We start with a helical minibinder of 93 residues, lying against a diguanylate cyclase from Actinomycetota.

The target sequence: MRVPVSGPTPIRPIRVLRPGVQRGTLATQCAISTPKVGTRIAESEDEAAMSTGGHSQLGAESITDPVSGLPDGRFFELAADRKVALARRTLKPIAVAYFAIDDYSGFAPYLRDHAVRVLSRVLQNTLRDSDTLCLLREGVLAAMLDDTSETGAVWAADRIRRALLETPARDVVTISAGLACYPSHALGPAELLAEAEKALATAIQLGPGRIEIATAEQN

The starting binder: MEERKYTIEDLSDNLDDAIDSLILIYHKGKLTPEAREWFERRLKKLNTPELREEFKRRFKEVLEEYKKYLSEEELKEIEDMFYELLKESEEKR

Plausible as they may be, all the structures and binding effects here are computed, and none has been measured.

The binder's first helix supplies most of the interface. Its Asp17 and Asp20 face a positive patch formed by the target's Arg117 and Arg121, while its Leu24 nestles among largely nonpolar side chains. The second helix covers the target's Pro168, and the third reaches the target's Tyr110. Each step mutates the best design so far and is judged against it.

We begin with W38R and E65K. The binder's Trp38 rests on the target's Thr167 and Pro168 and hydrogen-bonds to its backbone at Glu166, while the binder's Glu65 forms a salt bridge with the target's Arg12. Predicted affinity falls, and the binder cannot be placed reliably. Losing the ring or reversing the charge could each be responsible.

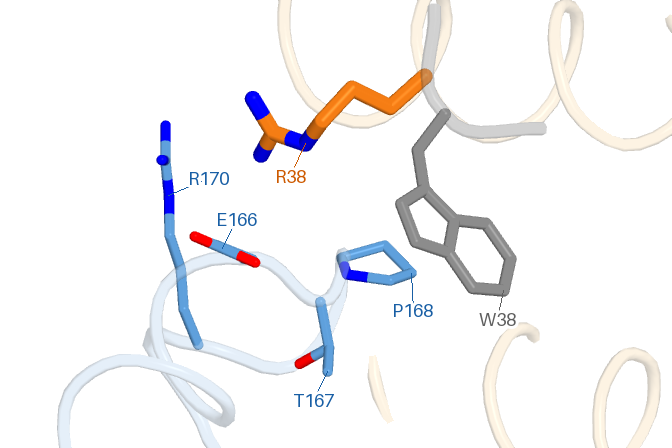
W38R beside the target's Glu166, Thr167 and Pro168, with the old side chain gray, the new one orange and target residues blue. Each close-up shows one of several predicted models, with close polar atoms joined by dashes; some don't hold up in repeat predictions, and the text doesn't count them.

Next comes L70F, at a loop leucine that only grazes the target's Tyr110. This is predicted to be very damaging. No dependable pose emerges, so we can only suspect that the loop accommodates a rigid ring poorly.

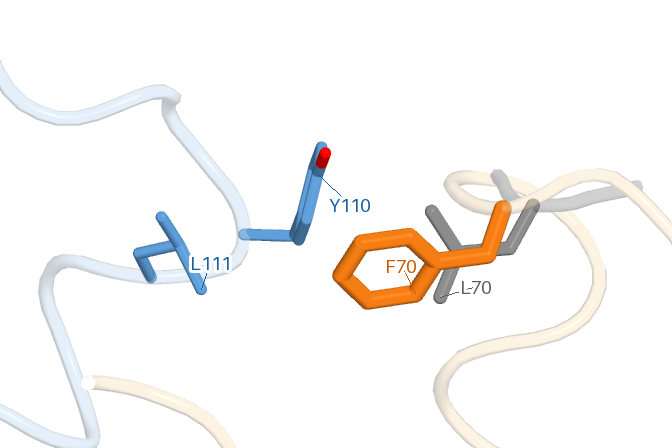
L70F near the target's Tyr110 and Leu111.

Now take L24Q. This leucine sits against the target's Phe107, His114, Ala115 and Val172. The modelled interaction gets much weaker, with no clear placement for the binder. A polar amide probably pays dearly for giving up water in such greasy surroundings.

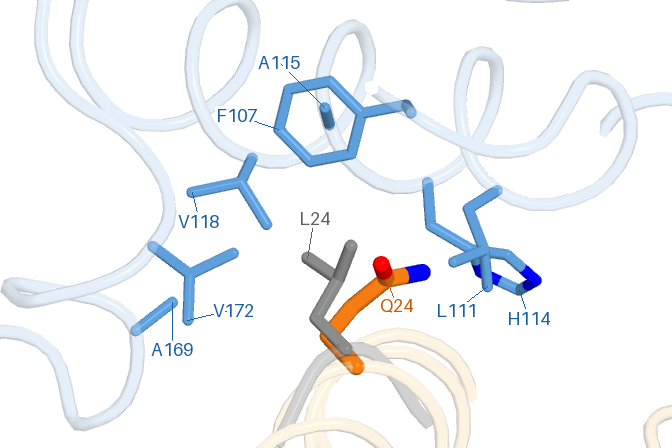
L24Q among the target's Phe107, His114, Ala115 and Val172.

The fourth step pairs G29F with Y69M. The loop glycine brushes the target's Val172, and the tyrosine leans on the target's Tyr110. Together they are predicted to be very harmful, and the pose is again uncertain. The loop may need glycine's flexibility, or the aromatic contact may matter.

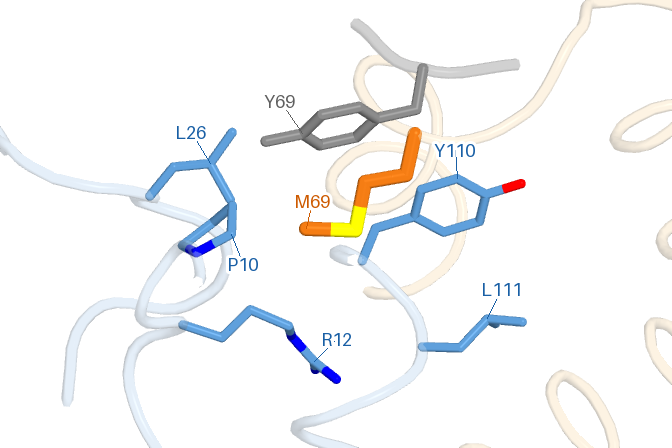
Y69M with the target's Arg12, Tyr110 and Leu111.

Then we have D10E, which lengthens a first-helix aspartate that makes no lasting contact with the target. Predicted affinity rises sharply, and this becomes the best design so far. The glutamate has no steady partner either. The binder shifts, and its Trp38 loses touch with the target's Thr167, but the contacts don't explain the gain.

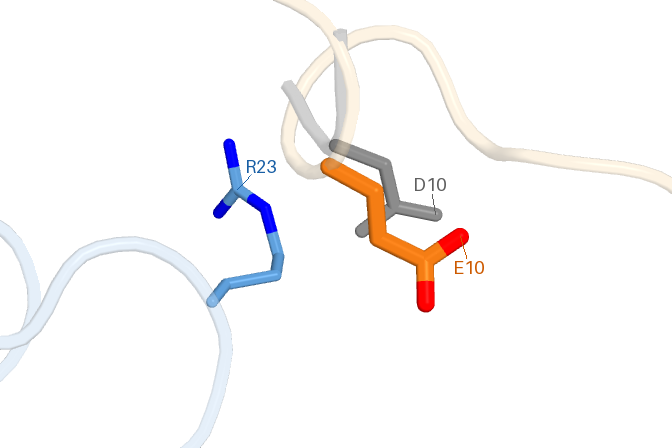
D10E near the target's Arg23.

Carrying Glu10 forward, we try D13P and L70I. The aspartate skims the target's Arg121, and the leucine now rests against the target's Tyr110. The modelled interaction gets weaker. Both new residues keep those contacts in a shifted pose. Proline may disturb the first helix, though the branched isoleucine could contribute too.

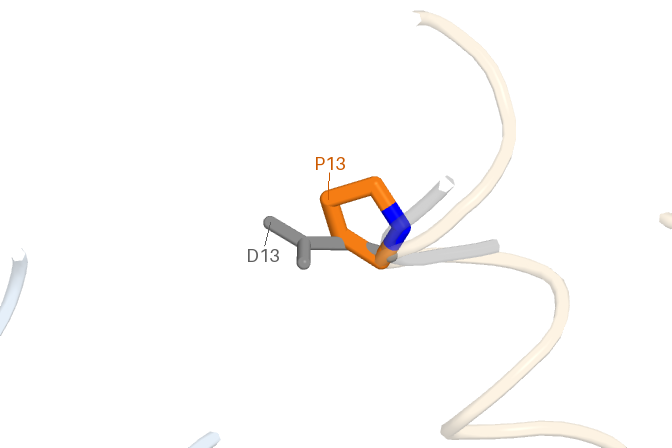
D13P, with no target residue near enough to show.

What about D17I? This aspartate lies against the target's Arg121 and forms a salt bridge with it. The mutation is predicted to be harmful. Isoleucine still touches the arginine but cannot pair with its charge. As the pose shifts, the binder's Asp16 takes over the bridge and its Trp38 hydrogen-bonds to the target's Glu166 backbone, while the binder's Tyr69 and Leu70 leave the target's Tyr110. The gains apparently fail to cover the losses.

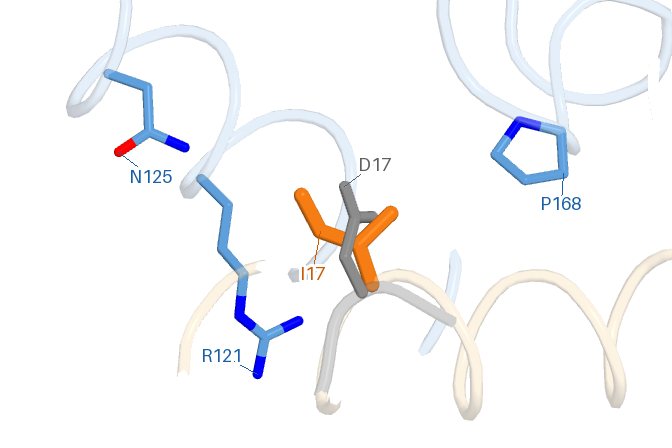
D17I with the target's Arg121, Asn125 and Pro168.

The next step changes the same aspartate with D17E and adds Y66F. The binder's Tyr66 contacts the target's Tyr110, hydrogen-bonding to that residue's backbone and to the target's His114. The pair is predicted to be advantageous, so both mutations stay. In the adjusted pose, the glutamate still touches the target's Arg121 and the phenylalanine its Tyr110, but the salt bridge and hydrogen bonds are gone. The contacts offer no clear reason, and neither mutation can be credited alone.

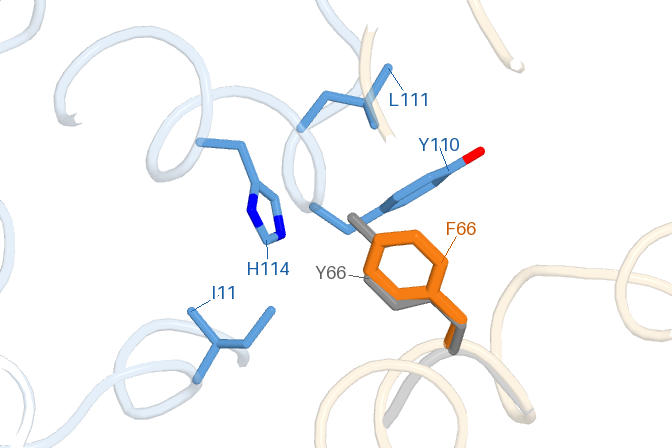
Y66F beside the target's Tyr110, Leu111 and His114.

Now consider E10H with A35G. The glutamate has no regular partner, and the alanine touches the target's Pro168. Predicted affinity falls steeply, leaving no trustworthy pose. Glycine removes a methyl group and may loosen the second helix, while histidine displaces a glutamate that helped earlier.

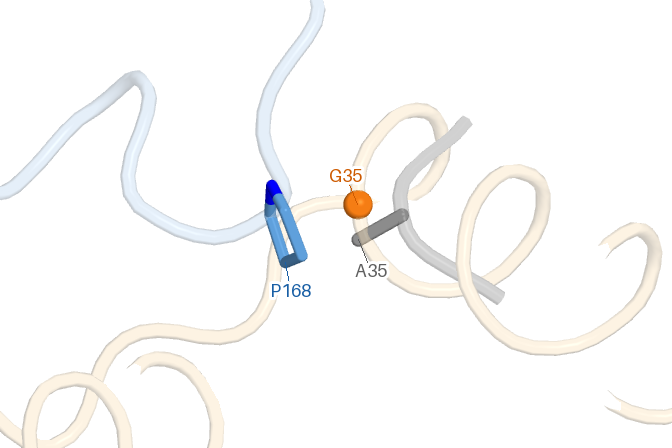
A35G next to the target's Pro168.

D13K reverses a charge at the fringe of the interface, where the aspartate just reaches the target's Arg121. It is predicted to be damaging. The pose shifts and lysine makes the same glancing contact, but a positive charge is probably unwelcome near arginine.

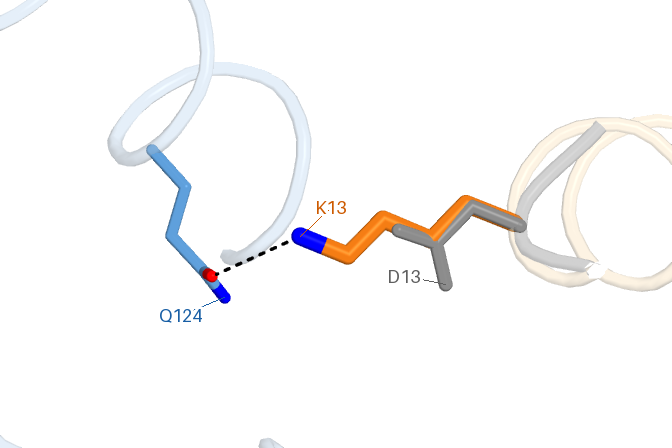
D13K with the target's Gln124.

We move to D16T and F39W. The binder's Asp16 now forms a salt bridge with the target's Arg117, and the binder's Phe39 covers the target's Pro168. The modelled interaction becomes far weaker. The binder adopts a different pose, in which tryptophan touches that proline and hydrogen-bonds to its backbone, while threonine finds no stable partner. The missing charge, the larger ring or both could be the cause.

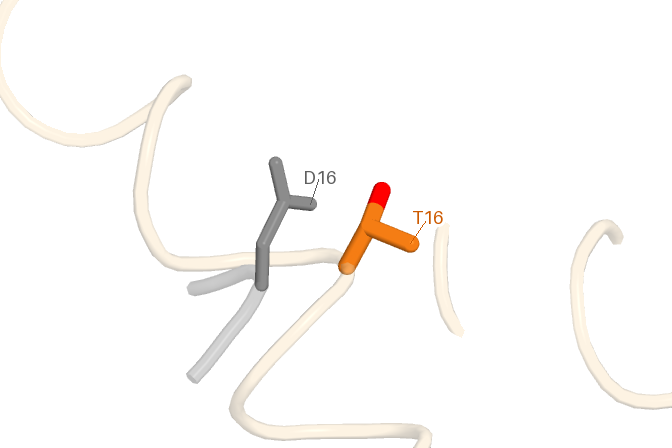
D16T, with no target residue within drawing distance.

Next is R58Y, at a third-helix arginine with no persistent target contact. Here predicted affinity drops a long way. The tyrosine meets the target's Pro13, Ile14 and Arg15, and the binder moves. Perhaps these new contacts draw it away from a better fit at the main site.

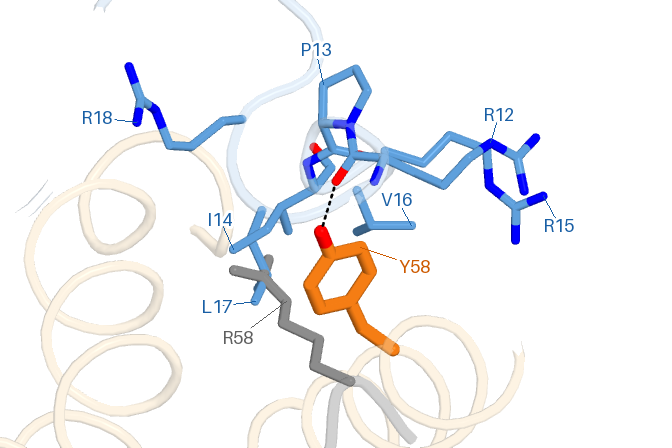
R58Y alongside the target's Pro13, Ile14 and Arg15.

Another step combines E10T with L70F. The glutamate still lacks a steady contact, and the leucine lies on the target's Tyr110. The combination is predicted to be highly damaging. Threonine has no partner and phenylalanine keeps the leucine's, but the binder shifts: its Asp20, His27 and Lys28 lose their packing against the target's Arg117, Tyr110 and Leu111, respectively. L70F was costly alone, and giving up the glutamate may add to that.

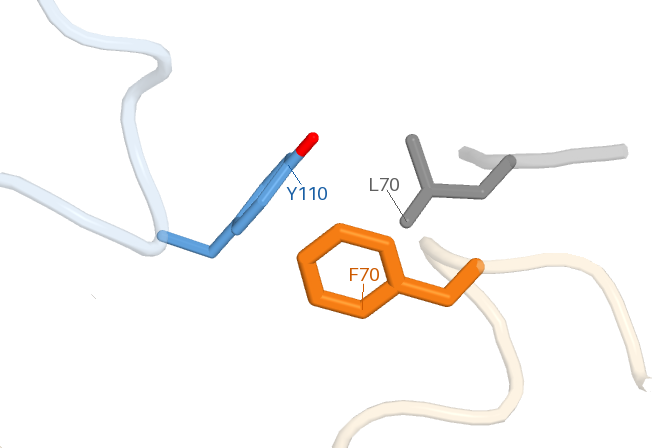
L70F against the target's Tyr110.

D13T and D16W replace the aspartates that graze the target's Arg121 and pair with its Arg117. The modelled interaction weakens greatly. In the shifted pose, threonine holds no contact and tryptophan only brushes the target's Arg121. Stripping negative charge from opposite a positive patch is the likely problem.

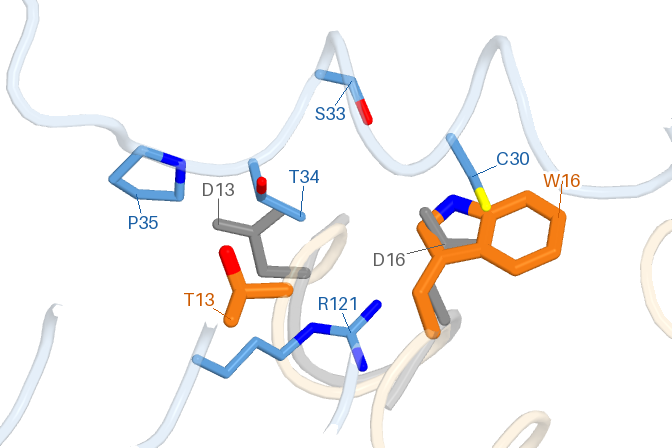
D13T and D16W with the target's Cys30, Ser33, Thr34, Pro35 and Arg121.

Then come S12F and L24E. The serine has no consistent contact, whereas the leucine sits among the target's Phe107, His114, Ala115 and Val172. This pair is predicted to be severely harmful, and the binder finds no convincing position. As with glutamine, a polar group probably suits the leucine's site badly, though S12F may share the blame.

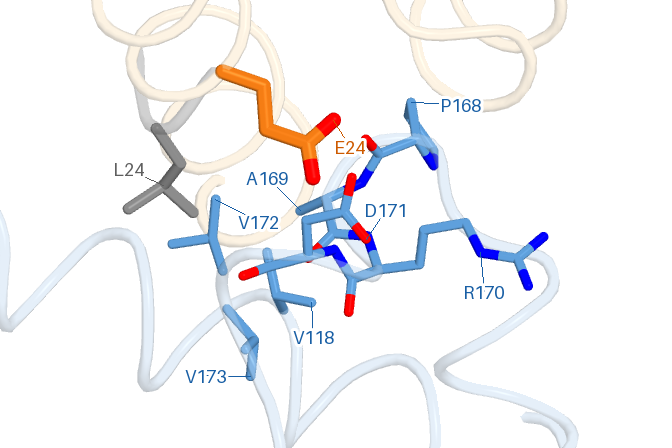
L24E near the target's Val118, Pro168, Ala169 and Val172.

Now take F39Y and F66D. These phenylalanines rest on the target's Pro168 and Tyr110, respectively. The mutations are predicted to be helpful, and both are kept. Each new residue retains its predecessor's contact, and the aspartate adds a hydrogen bond to the target's His114. With a shift in pose, the binder's His27 also hydrogen-bonds to the target's Tyr110. These polar contacts may explain the gain, but we cannot divide it between the mutations.

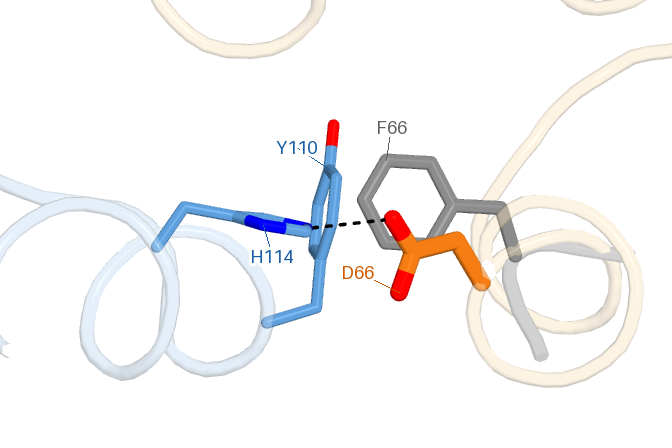
F66D beside the target's Tyr110 and His114.

That variant is the best overall. It differs from the start by D10E, D17E, F39Y and Y66D, its predicted affinity is far higher, and its interface is modelled with confidence.

Its sequence: MEERKYTIEELSDNLDEAIDSLILIYHKGKLTPEAREWYERRLKKLNTPELREEFKRRFKEVLEEDKKYLSEEELKEIEDMFYELLKESEEKR

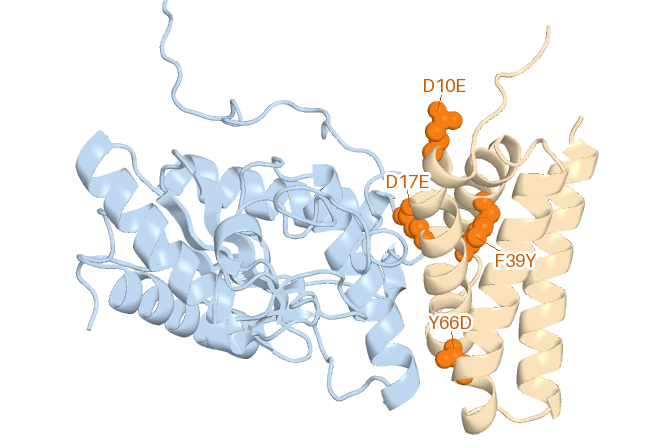
The whole final complex, with the target pale blue, the binder pale orange and the side chains that differ from the start as orange spheres.

So what does this target want? The predictions favor a nonpolar anchor at the binder's Leu24, with acidic residues along the same helix. The binder's Asp20 pairs with the target's Arg117 and Arg121, the binder's Glu17 lies against the latter, and the binder's Asp13 ends up bridging to the target's Arg23. Glutamate is also favored at binder position 10, for reasons the contacts don't reveal.

Around the target's Pro168, the favored design keeps a small Ala35 and the aromatic Trp38 and Tyr39. At the target's Tyr110 and His114, it offers hydrogen bonds from its His27 and Asp66, with packing from its Tyr69 and Leu70.

In the binder, the predictions argue against a polar residue at 24, lysine at 13, isoleucine at 17, tyrosine at 58 and phenylalanine at 70. They also suggest leaving Asp16, Gly29, Ala35, Trp38 and Tyr69 alone, though those were only ever changed alongside another mutation.